# A minibinder for a bacterial glutathione S-transferase family protein

The target is a bacterial glutathione S-transferase family protein.

Target sequence: MLELYYFPTATCGYKARLTLAEKGVDFTHRVLDRDAGELVTPDYLKLNPNAVVPTMVHDGAVLIESSIIMVYTDTAFDGPALQPDSALGRARVAAWLKRADDQYLPALGAVTYGLFRRKEILRKTPQELDAYYLDIPDPERRAQRREVVEKGIGAANVKNGFLTLDKMLESMEAELAETAYLAGPDYGLADAALTPFVSRLAELGMNSMWDTRPHVAGWWTSVQQRPSFDTVFSAFPDPQRKAGLRAAGEEARDGVRQILEGKTP

Starting binder sequence: MEYFFSSAFRKLGGGQARQLMEILRQIRELQAEAEAAARRLEAAAGSSSAEDIKARRAEILQSSPEYQLLRRQYRSFQEDFEDF

Predicted starting complex, target first:
């Protein structure tokens, strides 16, 4: 019995789902409703006390953290190997997974919130918005959230998020100039980990960020052609969200260009 | 797998990550207290149904202003590191 807990648009959920699809592994989809608070129910918190997704349950064994789930999936199930055999190749995979967790995930959250979620928050009445901020107990976090809601692309953490993702694409380009995939000649865990990030940038209409990065562009075409991509990214169609992400990105396009052109030492 | 600090929390800084973990700890504590209370109330009513216990637990938690506040405070952290 294999179960995966996730919500449809969770970036780290995509990493696990892509890995399972590439291995050809069947599993029970445990789809949570984040907006209804299902990440913090008593039953879910017994599985994942951090209240995040994904969570894998395999024959009663509970695994949390997408990078751990990905490595377990590659080693526990039959199917194509998703890591190189060499120690150095495995270390390069691990480095990509770590950068994605430590650097790219917070950056992706910042830009998605600052462009897209911000617009939903601004529909609140003044009284509702005041309550929204008061639910943030730390004054520094509250002030940072207010800055993002008020300034969007003008907020420091949103600008830094784009700079980090630009660095992500630069690092990807350098690796992909040497190998067809991020940790070697074959598709593997690093590619499954990074695909959701490039996909979100594409959803926001930021494809021009790799106009000068032909190896990223080629890689992006290649991963989109894999059956795993279609399986994962077309499972929960949401045309209204898709249009909203695109519109938010179009509104911010000039600001993003200025940030990326003005990024000097 | 045992509980450990999620990689999603690394960029929060130590004080903010500690605040998040404390909020989650308090949520779990209130949930355990509500579970125990629900089991006692349903046993007194002659029921051992898992569905009845779960429904009573949910009722107790929904009526708790402290629980509802902690849920909203947790949501504020979730928006720092989750996609939409």
């Amino acid at each position: 019995m294999l179960e995966l807990y996730y919500f449809p648009t969770a970036t780290c959920g995509y990493k696990a789902r892509l890995t399972l699809a590439e291995k050809g592994v069947d599993f029970t989809h445990r789809v949570l409703d984040r907006d209804a608070g299902e990440l913090v129910t008593p039953d879910y918190l017994k599985l994942n006390p951090n209240a995040v997704v994904p969570t894998m349950v395999h024959d009663g064994a509970v695994l949390i953290e997408s990078s751990i789930i990905m490595v377990y999936t590659d080693t526990a199930f039959d199917g194509p190997a998703l890591q190189p055999d060499s120690a150095l190749g495995r270390a390069r995979v691990a480095a990509w997974l770590k950068r994605a967790d430590d650097q790219y995930l917070p950056a992706l959250g910042a830009v998605t919130y600052g462009l897209f979620r911000r617009k939903e928050i601004l529909r609140k009445t003044p009284q509702e918005l005041d309550a929204y901020y008061l639910d943030i107990p730390d004054p520094e976090r509250r002030a940072q959230r207010r800055e993002v809601v008020e300034k969007g692309i003008g907020a420091a953490n949103v600008k830094n998020g784009f700079l980090t993702l630009d660095k992500m694409l630069e690092s990807m380009e350098a690796e992909l100039a040497e190998t067809a995939y991020l940790a070697g000649p074959d598709y593997g865990l690093a590619d499954a980990a990074l695909t959701p990030f490039v996909s979100r940038l594409a959803e926001l209409g930021m494809n021009s960020m790799w106009d000068t990065r032909p190896h990223v562009a080629g890689w992006w075409t290649s991963v989109q052609q894999r059956p795993s991509f279609d399986t994962v990214f077309s499972a929960f169609p949401d045309p209204q969200r898709k249009a909203g992400l695109r519109a938010a990105g179009e509104e911010a396009r000039d600001g993003v260009r200025q940030i990326l052109e003005g990024k000097t030492p | 797998m045992e509980y450990f600090f999620s990689s999603a929390f690394r960029k929060l800084g130590g004080g903010q990550a500690r605040q998040l973990m404390e909020i989650l700890r308090q949520i779990r504590e209130l949930q355990a207290e509500a579970e125990a209370a629900a089991r006692r109330l349903e046993a007194a009513a002659g029921s051992s149904s898992a569905e009845d216990i779960k429904a009573r637990r949910a009722e107790i938690l929904q009526s708790s202003p402290e629980y509802q506040l902690l849920r909203r405070q947790y949501r504020s952290f979730q928006e720092d590191f989750e996609d939409f």

Every structure here is predicted, and every binding outcome is inferred from those structures rather than measured.

## The first helix and the terminal loops

Are the binder mutations Gln31 to Tyr and Phe84 to Met, made together, predicted to gain affinity?

Result: No, predicted affinity falls, and the starting design remains the parent sequence. Tyr31 rests against target Thr41 and Pro42 but lacks glutamine's hydrogen bond to the target Val40 backbone. Met84 forms a backbone hydrogen bond to target Arg34 instead of Arg241, and gives up the ring's packing against target Arg34, Tyr113 and Arg117. Either mutation could be responsible.

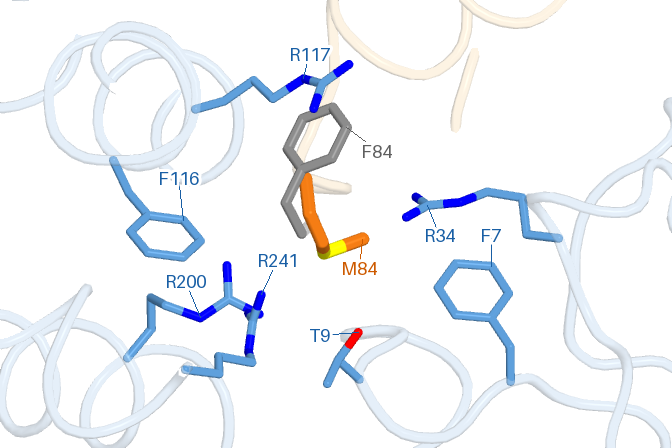
Binder Phe84 to Met, with the old side chain gray, the new one orange, and target residues including Arg34, Arg117 and Arg241 blue. Throughout, dashed lines are the polar contacts of just the one model drawn; only those that persist from model to model count as bonds in the text.

Does binder Phe4 to Met favour or disfavour predicted binding?

Result: Neither, it seems. Packing against target Ile64 and Glu65 is lost, while the backbone hydrogen bond to target Asn50 survives. The ring appears dispensable, although new hydrogen bonds elsewhere may compensate.

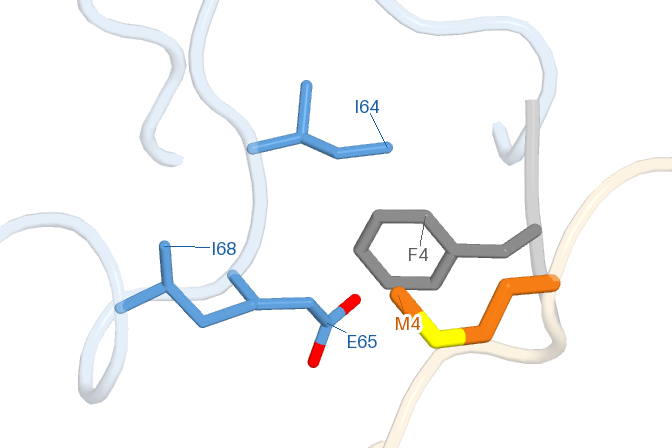
Binder Phe4 to Met beside target Ile64, Glu65 and Ile68.

After Tyr3 to Phe, is the binder expected to bind more or less avidly?

Result: Apparently neither; predicted binding looks unchanged. Tyr3 leans on target Pro49, whereas Phe3 only grazes target Asn50. This suggests that the hydroxyl and the proline contact contribute little.

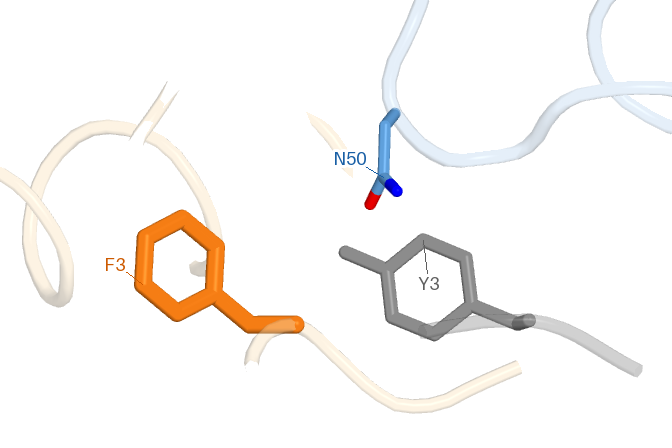
Binder Tyr3 to Phe near target Asn50, with the old binder laid onto the new pose.

Would ordering the Gln31 to Leu variant give me a better predicted binder than I have now?

Result: No, a worse predicted binder. Like tyrosine, Leu31 contacts target Thr41 and Pro42 without the hydrogen bond to the target Val40 backbone. In both variants, binder Arg28 also loses its hydrogen bond to the target Pro49 backbone. Packing seems a poor substitute for an amide that can pair with the target's main chain.

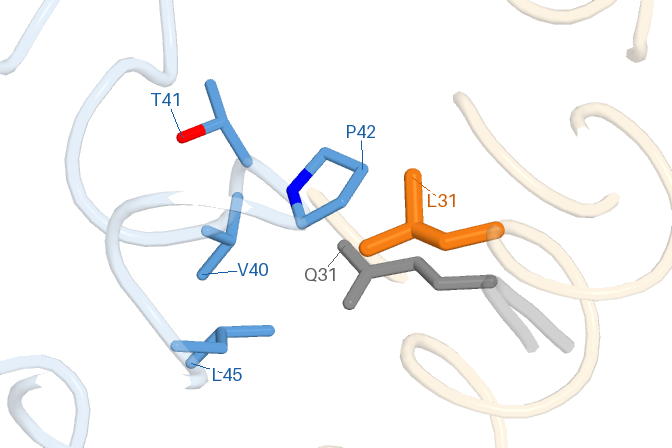
Binder Gln31 to Leu beside target Val40, Thr41, Pro42 and Leu45.

Would a binder with Ser7 to Asp be a stronger or a weaker predicted candidate?

Result: Neither; it seems equivalent. Ser7 hydrogen-bonds to target Glu65 and touches target Asp101. Asp7 loses these contacts and brings its negative charge near target Asp102. That looks unfavourable, so the contacts do not explain the tolerance.

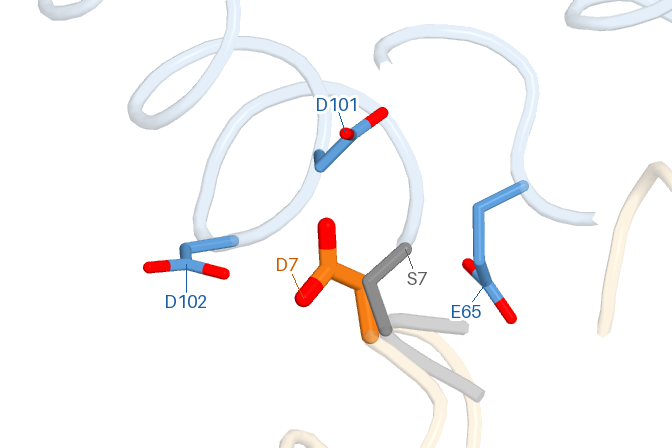
Binder Ser7 to Asp among target Glu65, Asp101 and Asp102.

## The third helix, the loops and their neighbours

What does binder Glu79 to Asp do to predicted affinity for the target?

Result: It raises predicted affinity, and this variant becomes the parent sequence. Asp79 keeps the salt bridges to target Arg117 and Arg145, the hydrogen bond to target Tyr132 and the packing against target Tyr113. Packing against target Tyr132 disappears, as do some contacts of binder Tyr3 and Phe4. The shorter acid may fit this basic pocket with less flexibility to surrender, but the contacts alone do not explain the gain.

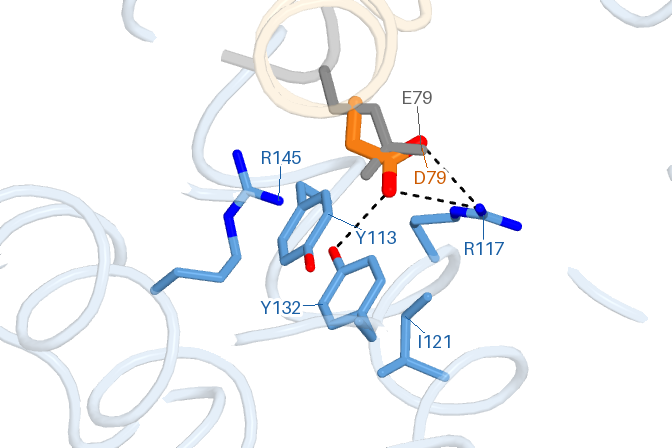
Binder Glu79 to Asp among target Tyr113, Arg117, Tyr132 and Arg145.

Are binder Phe9 to Gln and Glu82 to Ala a predicted gain-of-affinity pair?

Result: No, computed affinity is about the same. Phe9 lies against target Asn50, while Gln9 finds no lasting partner. Glu82 only brushes the target, whereas Ala82 meets target Gly109 and hydrogen-bonds through its backbone to target Arg200. Losses and gains may cancel, or both may be small.

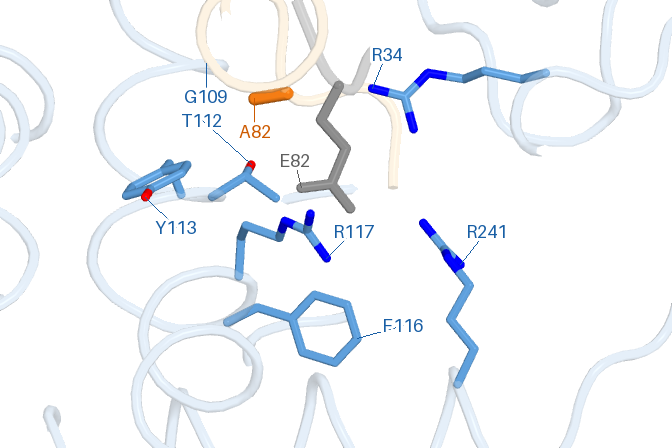
Binder Glu82 to Ala near target Arg34, Gly109 and Thr112.

Does binder Gly15 to His favour modelled binding or disfavour it?

Result: Neither, it seems. In this spot on the first helix, neither glycine nor histidine keeps hold of the target. Added packing elsewhere, such as binder Phe84 against target Thr112, brings no evident benefit.

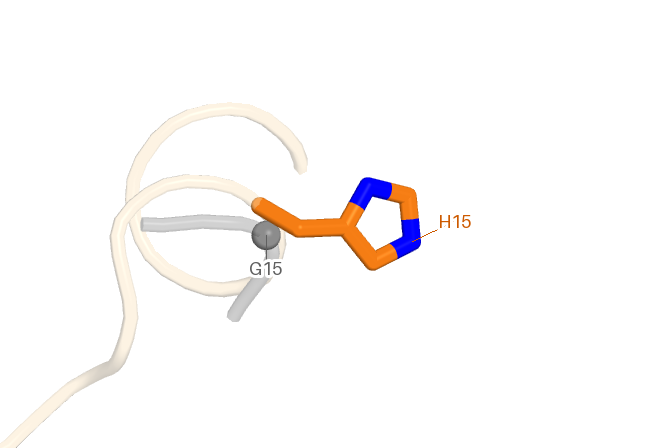
Binder Gly15 to His, with no target residue close enough to draw.

After Ser7 to Ala and Leu69 to Glu, is the binder predicted to bind more or less avidly?

Result: More avidly, the prediction suggests, and both mutations join the parent sequence. Ala7 loses serine's side-chain hydrogen bond to target Glu65 but keeps the backbone one and still touches target Asp101. Binder position 69, on the third helix, has no persistent target contact before or after. Elsewhere, binder Glu82 gains a salt bridge to target Arg34, and binder Asp79 settles against target Arg117. These shifts may help, but neither mutation can be credited alone.

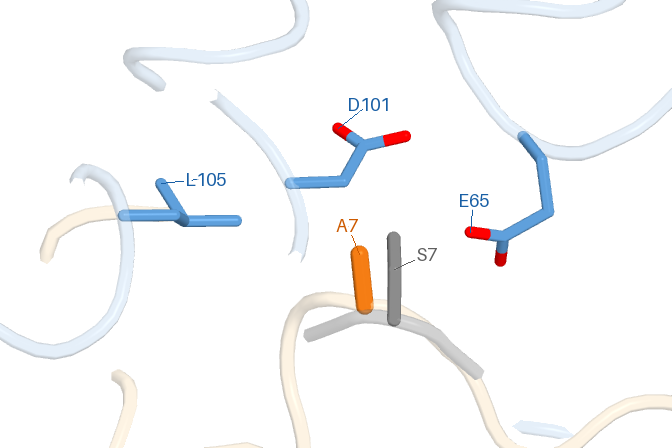
Binder Ser7 to Ala beside target Glu65, Asp101 and Leu105.

## The target-facing sides of the helices

Would ordering the Leu24 to Lys variant give me a better predicted binder than the parent sequence?

Result: No, a far worse predicted binder. Leu24, on the first helix, nestles against target Asn50 and Ala51. With lysine, the binder cannot be placed reliably, so its new contacts are unknown. A likely cause is the cost of burying a charge where a nonpolar side chain fits.

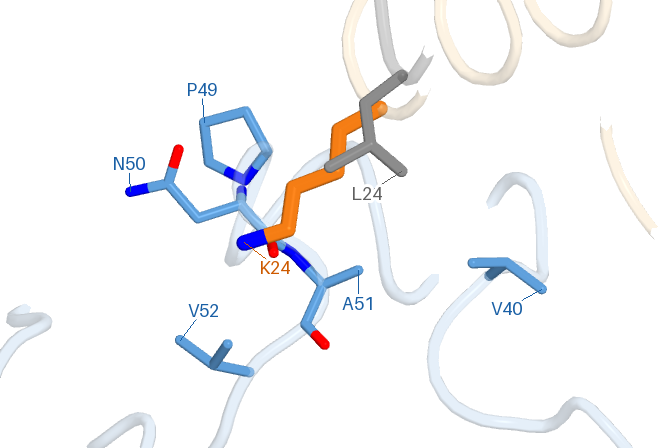
Binder Leu24 to Lys, laid onto the parent's pose, near target Val40, Asn50 and Ala51.

Would a binder with Arg10 to Ala and Leu24 to Glu be a stronger or a weaker predicted candidate?

Result: Far weaker, it seems, with no dependable complex predicted. Alanine cannot supply Arg10's salt bridge to target Asp102, and glutamate puts a charge where leucine meets target Asn50 and Ala51. Together with the lysine variant, this suggests that binder position 24 rejects either charge, although losing Arg10 may also matter.

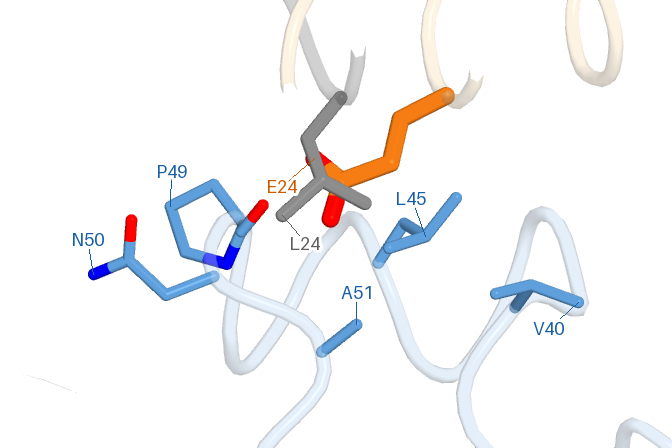
Binder Leu24 to Glu near target Val40, Leu45, Asn50 and Ala51.

What do binder Arg72 to Ile and Asp79 to Asn together do to computed affinity?

Result: They reduce computed affinity sharply, leaving the binding mode uncertain. In the parent sequence, Arg72 forms a salt bridge with target Asp135, and Asp79 pairs with target Arg117. Both replacements are uncharged, so lost charge pairing along the third helix is a plausible cause, though the share of each mutation is unknown.

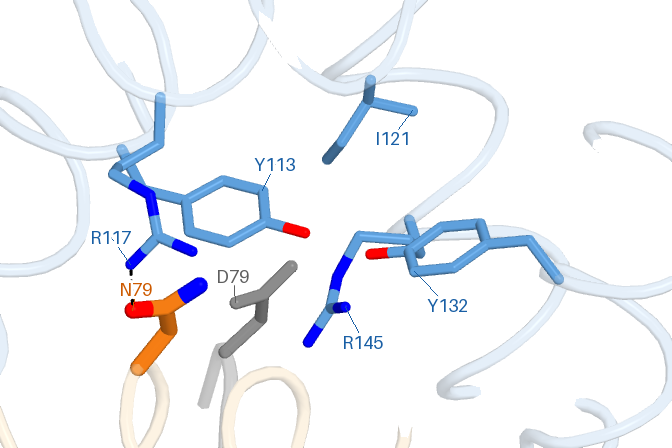
Binder Asp79 to Asn among target Tyr113, Arg117, Tyr132 and Arg145.

## The first two helices and the N-terminal loop

Is binder Gly15 to His a predicted gain-of-affinity mutation in the present parent sequence?

Result: No, predicted affinity is again essentially unchanged. Neither residue engages the target steadily, and a new contact between binder Ala8 and target Val52 makes no apparent difference.

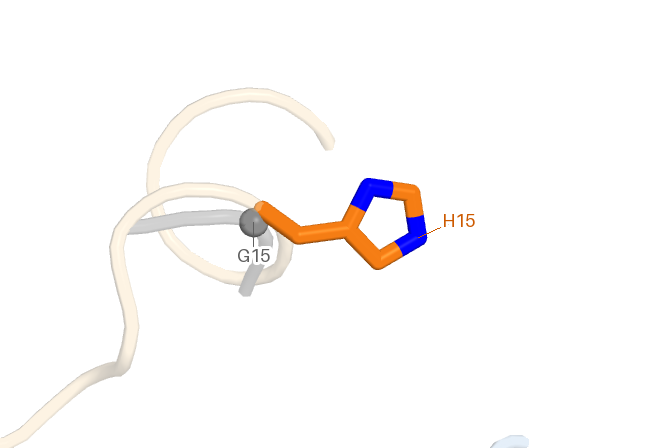
Binder Gly15 to His, with no target residue near enough to be shown.

Does binder Ile27 to Met favour or disfavour predicted binding?

Result: Apparently neither. Ile27, on the first helix, only skims target Leu45, while Met27 reaches target Val40. Both side chains are nonpolar, and either seems adequate beside this patch.

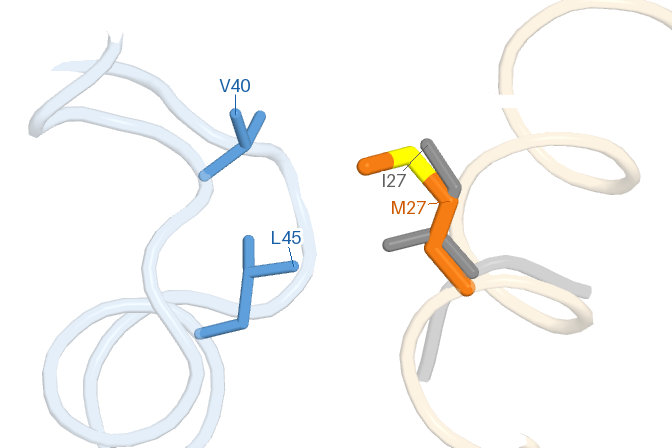
Binder Ile27 to Met beside target Val40 and Leu45.

After Lys54 to Arg, is the binder expected to hold the target more or less avidly?

Result: Apparently neither; modelled binding looks unchanged. Either residue reaches from the second helix to form a salt bridge with target Asp43, so the two positive side chains seem interchangeable here.

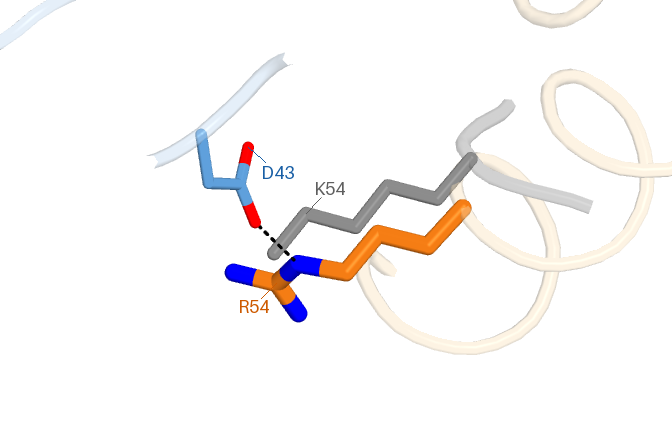
Binder Lys54 to Arg beside target Asp43.

Would ordering a variant with Phe4 to Gln and Gly15 to His give me a better predicted binder?

Result: No, an equivalent one in the prediction. Gln4 gives up packing against target Ile68 but retains the backbone hydrogen bond to target Asn50. His15, like glycine, lacks a stable partner. As the methionine variant suggests, binder position 4 seems not to need a ring.

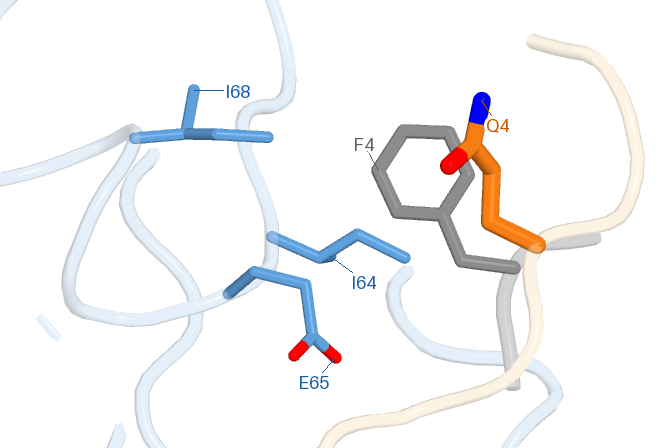
Binder Phe4 to Gln beside target Ile64, Glu65 and Ile68.

## The whole interface

The best design carries Ser7 to Ala, Leu69 to Glu and Glu79 to Asp. It is predicted to bind far better than the starting design, and its interface is modelled with confidence.

Final binder sequence: MEYFFSAAFRKLGGGQARQLMEILRQIRELQAEAEAAARRLEAAAGSSSAEDIKARRAEILQSSPEYQELRRQYRSFQDDFEDF

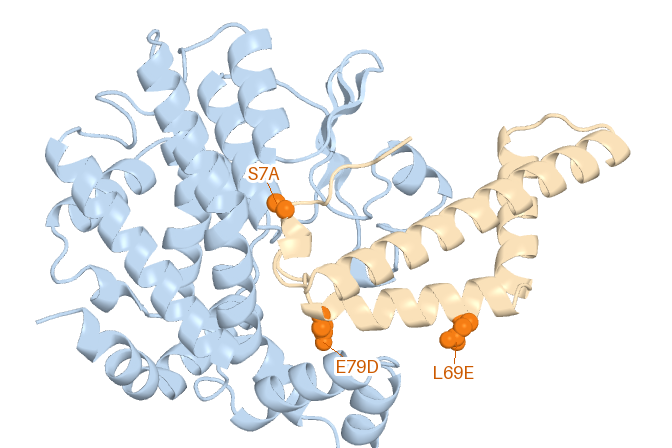
The final complex, with the target pale blue, the binder pale orange, and the side chains that differ from the start as orange spheres.

On the binder's first helix, the predictions favour nonpolar Leu24 against target Asn50 and Ala51, and the amide of Gln31 at the target Val40 backbone. On the third helix, they favour complementary charges. The short acid Asp79 does better than glutamate beside target Arg117 and Tyr132, while binder Arg72 pairs with target Asp135.

The modelled interface also pairs binder Asp80 with target Arg141 and Arg145, binder Asp83 with target Arg200, and binder Arg10 with target Asp102, though no variant isolates these residues. Binder Ala7 and Glu69 are favoured as a pair. Binder positions 3, 4, 15 and 27 tolerate the replacements tried, and position 54 accepts lysine or arginine.

The predictions argue against placing a charge at binder position 24, trading the hydrogen bond of Gln31 for hydrophobic packing, or neutralising Arg72 and Asp79 together.